Minibinder design against a Caryophanon DUF3006 domain-containing protein

A leucine on a helix of this DUF3006 domain-containing protein from Caryophanon stands out for the cluster of binder side chains that gathers around it. It belongs to a mostly nonpolar face, next to a patch of strands and loops rich in charged residues. The binder, a helical minibinder of 93 residues, spans both surfaces.

Target sequence: MPLTEYTLDRYEHDYAIFLKRPEECEQLLVHRSEMLGTAQAGDICTVIPQNGKFIVQVLSNKTKQVQHQAEDLLAKLRNKKKRT

Starting binder sequence: SLSARELLQGILKALLAMSDDEFREEMRENHQTIFDIMGIYLHKEGDPELGSKYRKRREIYQAAPESKKALRTLKRLMKMVYDEIEELVKAAQ

The predicted pose of the binder on its target:
Amino acid sequence: MPLTEYTLDRYEHDYAIFLKRPEECEQLLVHRSEMLGTAQAGDICTVIPQNGKFIVQVLSNKTKQVQHQAEDLLAKLRNKKKRT
Amino acid sequence: SLSARELLQGILKALLAMSDDEFREEMRENHQTIFDIMGIYLHKEGDPELGSKYRKRREIYQAAPESKKALRTLKRLMKMVYDEIEELVKAAQ
């Protein structure tokens, strides 16, 4: 099974609020005391429940991939604009 | 390389200049990339109220991606985000 990816949306009080990617319609709330690993708002992460804790791993290569895809899209959009 | 804000600013500028039909076609082809970069910006830098509105509009779009109403509502949200970015850039000058 492929690992489910989440975006860390924010911290509220003692909870990290993760949104299931890519739709970000489903929330996963993780109490900070049960969280192993660190993340900042906007990080794309895996969140794996294990032994009463949640192992959080930031996927920095995924964020770079998204940025590269956005760069390509911007270039395409600017090229379309020039042709019209 | 460009920041998420700079990338989003350029992408939104282009999308908002499109006709409704062109916008619909662009969203059909590229919605995932557009949503990903919007999310990165809004989660890190954006107004939390806009983030909440964005997630609701995205959900509505994903449920009915060919709906003219859903697309117009999403485009309106994109305008609000673009205006926020423009105000931030202006204030920094």

All structures and outcomes here are computed, so each verdict comes from a predicted complex and not from an assay.

The leucine is target L73. In the starting design, binder I11, N30, T33 and I34 lie against it, while binder L7, A14, I37 and I40 cover other parts of the same target helix. On the charged patch, binder D36, R55 and R58 pair with target R21, D9 and E24, respectively. Each candidate makes one replacement in the parent sequence, meaning the best design so far, and is compared with it. Replacements always refer to binder positions.

L7F is likely to be neutral for binding the target. In the binder's first helix, leucine rests against target Q67, A70 and E71, and phenylalanine meets the same residues. The larger ring appears to fit without finding a new partner, and the parent sequence keeps L7.

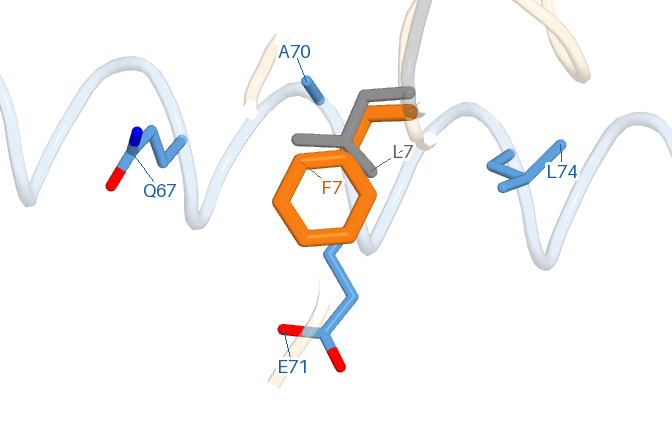
L7F beside target Q67, A70, E71 and L74, with the old side chain in gray, the new one in orange and target residues in blue. Each close-up shows one of several predicted models, with close polar atoms joined by dashes; some don't hold up in repeat predictions, and the text doesn't count them.

H43Q leaves predicted binding about the same. Histidine, in the second helix, lies against target D9. Glutamine hydrogen bonds to D9 and to the backbone of target G42, and also touches A41. These neutral contacts bring no clear advantage, so H43 stays.

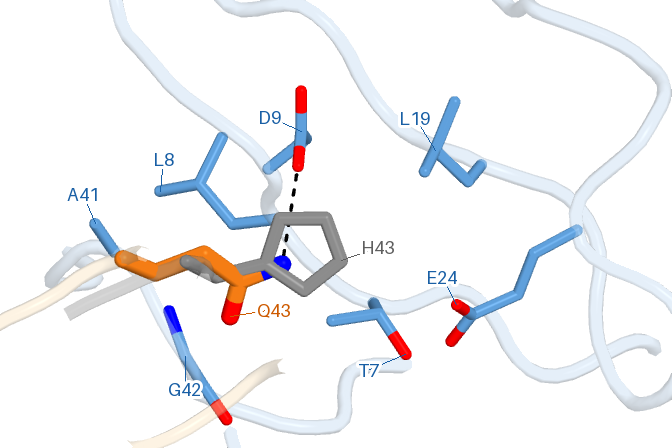
H43Q with target D9, A41, G42 and nearby residues.

Modelled engagement of the target by the N30E variant persists essentially unchanged. Both side chains sit against target L73 from the second helix. Glutamate adds a salt bridge to target K76, as does nearby binder E26, but such pairs may gain little over their interactions with water. The replacement is not kept.

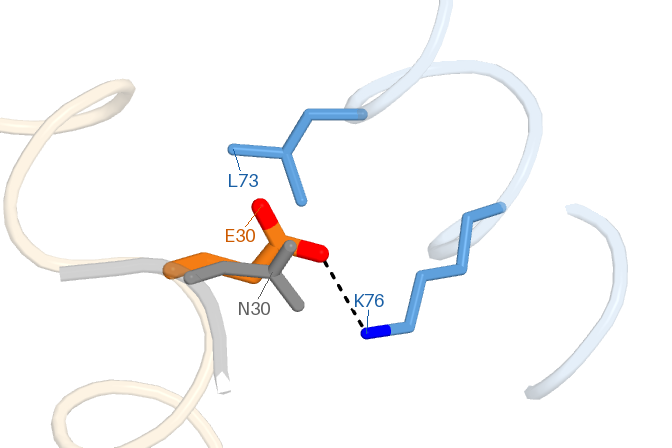
N30E with target L73 and K76.

Grafting Q62K onto the parent sequence leaves its predicted grip on the target much as it is. Glutamine in the third helix leans on target E23, whereas lysine hydrogen bonds to that residue's backbone. The new positive charge forms no salt bridge with the acidic loop, which may be why it adds little. Q62 remains.

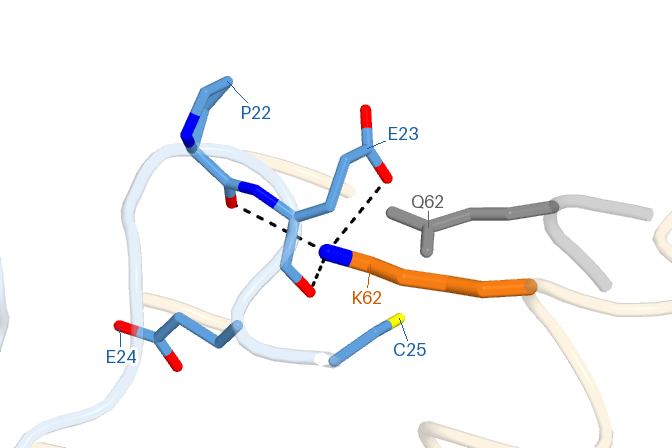
Q62K beside the target loop from P22 to C25.

For the E29R variant, the computed strength of binding holds steady. Glutamate in the second helix only grazes target K80, and arginine puts a like charge near that lysine. Tolerance of a charge reversal suggests a peripheral position with room to avoid repulsion. The parent sequence is unchanged.

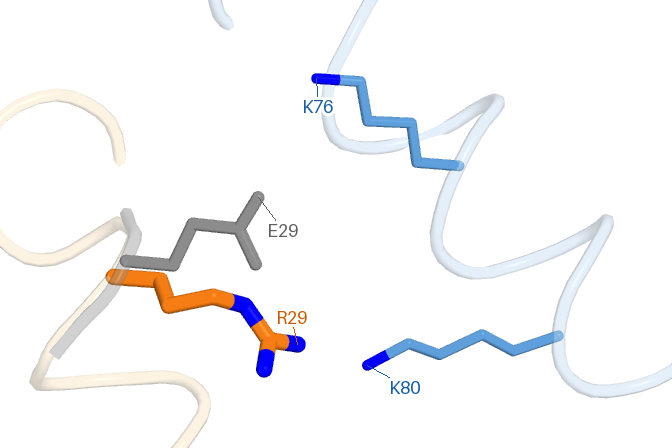
E29R with target K76 and K80.

The I40L variant is predicted to be a better binder than the parent sequence. Isoleucine in the second helix contacts target V66, while leucine settles against T63 and Q67. The two side chains are the same size and similarly nonpolar, so the gain probably comes from shape: leucine branches farther from the backbone and may suit this part of the target helix better. I40L is carried forward.

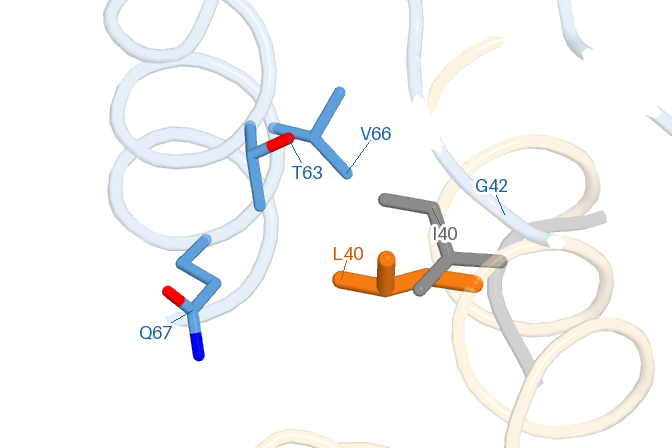
I40L with target G42, T63, V66 and Q67.

A14E is likely to be neutral for binding relative to the new parent sequence. Alanine in the first helix touches target L77. Glutamate keeps that contact and reaches target K81 to form a salt bridge. As with N30E, pairing with a lysine on this side of the site brings no evident benefit, and A14 stays.

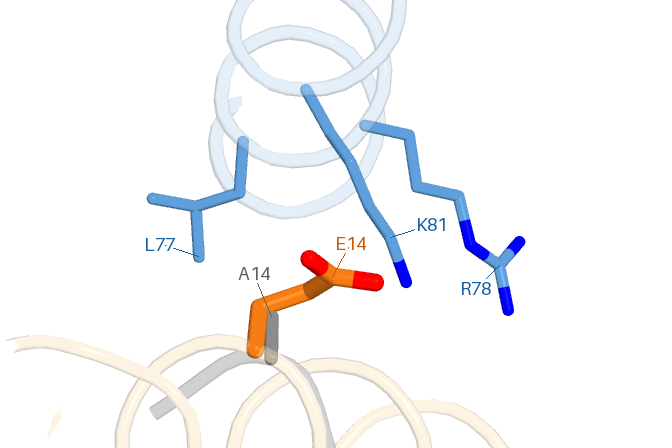
A14E with target L77, R78 and K81.

H43R greatly strengthens predicted binding to the target. In the current parent sequence, histidine lies against target T7, D9 and G42 and hydrogen bonds to D9. Arginine covers these residues as well as A41, and forms salt bridges with both D9 and E24. Its long, positively charged side chain appears to link the two carboxylates in a way that histidine and glutamine do not. The gain comes even though binder D36 now sits near the like charge of target E24 and binder K44 loses touch with G42. H43R joins I40L in the parent sequence.

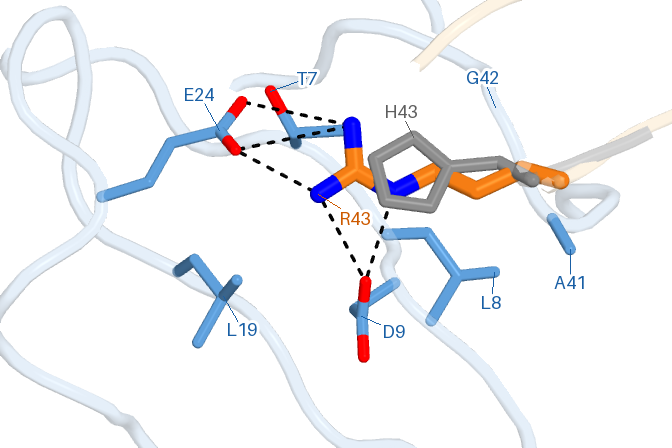
H43R with target T7, D9, E24, A41, G42 and their neighbors.

Predicted engagement of the target by the S3Y variant stays about level. Serine, in the loop before the first helix, only brushes target Q67. Tyrosine lies across Q67 and E71 and hydrogen bonds to E71. Meanwhile, binder K44 regains contact with target G42 and binder L40 loses Q67, so gains and losses may cancel. The replacement is not adopted.

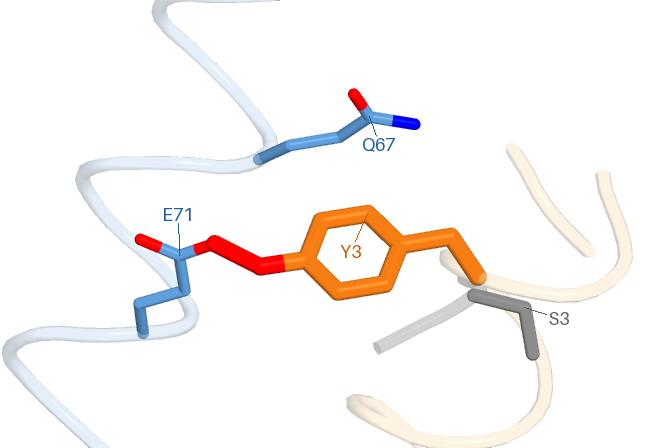
S3Y with target Q67 and E71.

Adding A4V to the parent sequence makes no clear difference to its modelled grip. Alanine in the first helix scarcely reaches target Q67, and valine makes fuller contact. Binder L40 again gives up Q67, suggesting that the contact merely passes from one side chain to another. A4 is retained.

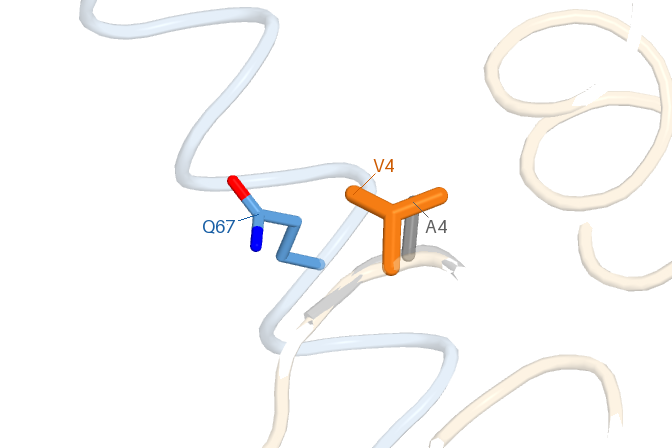
A4V beside target Q67.

For the D36N variant, the expected strength of binding is about the same. Aspartate in the second helix touches target V66 and pairs with R21, but also lies near the negative E24. Asparagine keeps the V66 contact and removes both the attraction and the repulsion, which may roughly balance. D36 stays in the parent sequence.

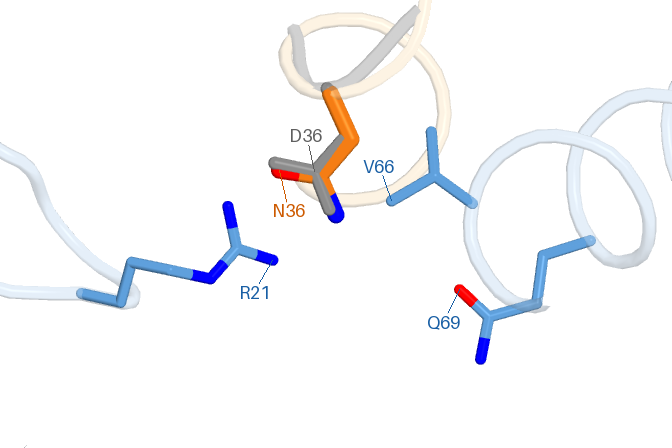
D36N with target R21, V66 and Q69.

The R43S variant is predicted to be a far worse binder than the parent sequence. Serine still touches target D9 and A41 and hydrogen bonds to D9, including its backbone. It loses both of arginine's salt bridges, along with the contacts to T7 and G42. Together with the histidine and glutamine results, this suggests that hydrogen bonding to D9 cannot substitute for positive charge and reach. R43 is kept.

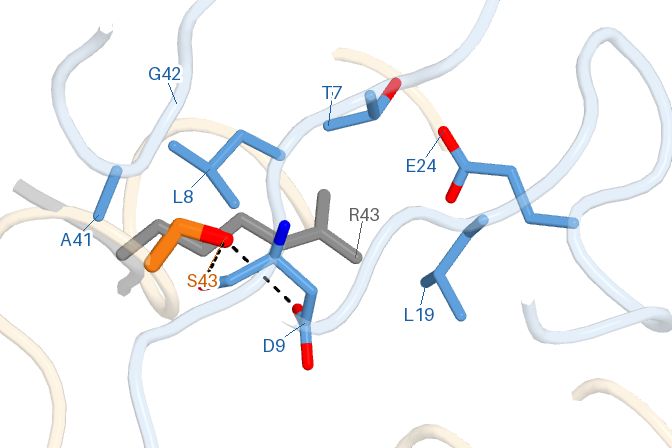
R43S with target T7, D9, E24, A41, G42 and surrounding residues.

E59L is likely to be neutral for binding. Glutamate in the third helix has no consistent partner on the target, and leucine reaches target C25. An isolated nonpolar contact at the rim seems too small to matter, and the parent sequence keeps E59.

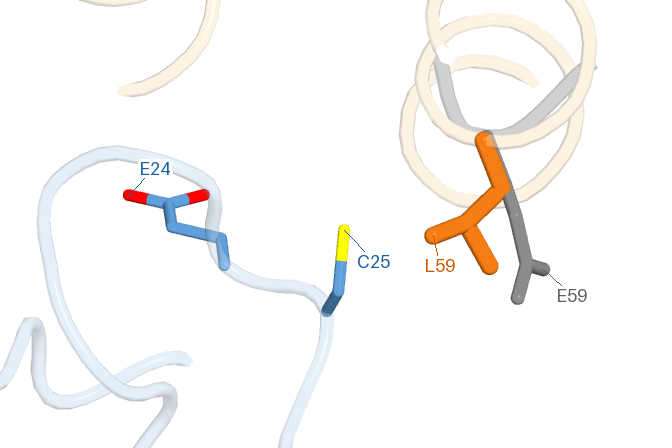
E59L with target E24 and C25.

K44R leaves computed binding essentially unchanged. Lysine in the second helix forms a salt bridge with target D43. Arginine preserves it and adds a hydrogen bond to the backbone of target A41. Either positive side chain appears to serve, and K44 remains.

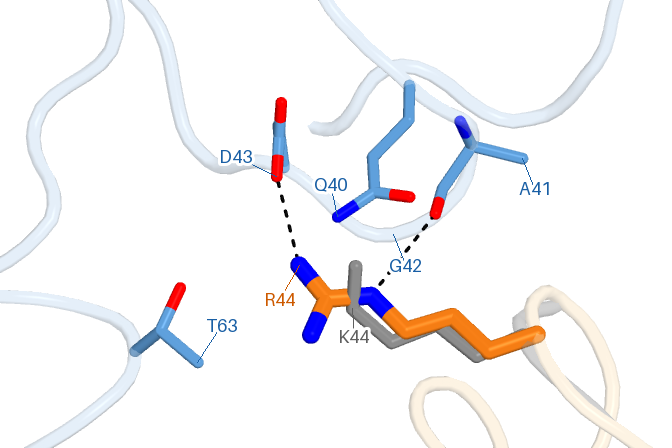
K44R with target Q40, A41, G42, D43 and T63.

Predicted engagement of the target by the D36F variant wanes. Phenylalanine gives up the salt bridge to target R21 and lies against target I44, T63 and V66. Binder T33 gains contact with target A70, but binder L7 loses Q67, binder L40 loses T63, and binder Q32 loses its hydrogen bond to the backbone of P22. Since asparagine drops the same salt bridge without clear cost, the likelier cause is a bulky ring that unsettles neighboring contacts. The replacement is discarded.

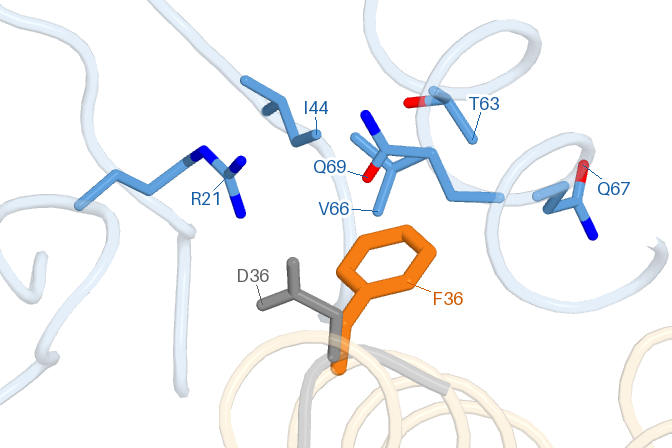
D36F with target R21, I44, T63, V66, Q67 and Q69.

Introducing A14S into the parent sequence leaves its predicted grip about as firm. Serine touches target L77 just as alanine does, and binder K44 picks up contact with target G42. With alanine, serine and glutamate all faring alike, position 14 seems undemanding. A14 is retained.

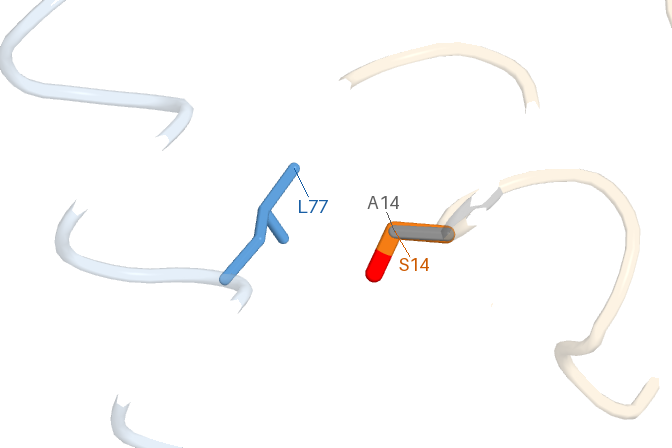
A14S beside target L77.

For the K44D variant, the modelled strength of binding shrinks sharply. Aspartate loses the salt bridge to target D43 and finds no stable contact of its own. Binder R43 also loses target T7 and binder L40 loses Q67, and new contacts from binder T33 to A70 and binder Q62 to E23 and C25 do not compensate. Given that lysine and arginine both work here, a short, negative side chain is probably a poor match for this acidic surface. K44 stays.

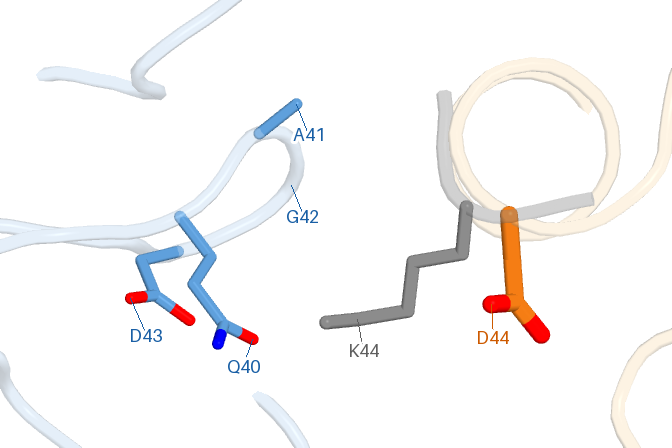
K44D with target Q40, A41, G42 and D43.

The best design overall is I40L+H43R. It is predicted to bind far better than the starting design, and its interface is modelled with confidence.

Final binder sequence: SLSARELLQGILKALLAMSDDEFREEMRENHQTIFDIMGLYLRKEGDPELGSKYRKRREIYQAAPESKKALRTLKRLMKMVYDEIEELVKAAQ

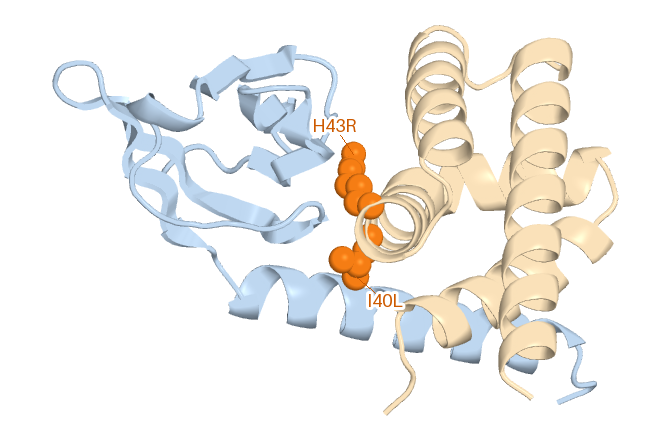
The final complex, with the target in pale blue, the binder in pale orange and the side chains that differ from the start as orange spheres.

The predictions favor, above all, long positive side chains facing the target's acidic patch. Binder position 43 does best with arginine, which spans target D9 and E24, and position 44 takes lysine or arginine opposite target D43. Binder R55 and R58 also pair with D9 and E24, although their contribution is untested.

Along the target helix, the predictions favor leucine over isoleucine at binder position 40, against T63 and Q67, and accept leucine or phenylalanine at position 7. Binder I11, T33, I34 and I37 supply much of the remaining packing around target A70, L73, L74 and L77, and no candidate varies them. Position 36 suits a compact polar residue, either aspartate or asparagine.

The choices to avoid, by these predictions, are a short neutral residue at binder position 43, a negative charge at 44 and a bulky aromatic ring at 36. The replacements tried at positions 3, 4, 14, 29, 30, 59 and 62 are tolerated but bring no clear gain in predicted binding, even where they add a salt bridge, a hydrogen bond or more packing.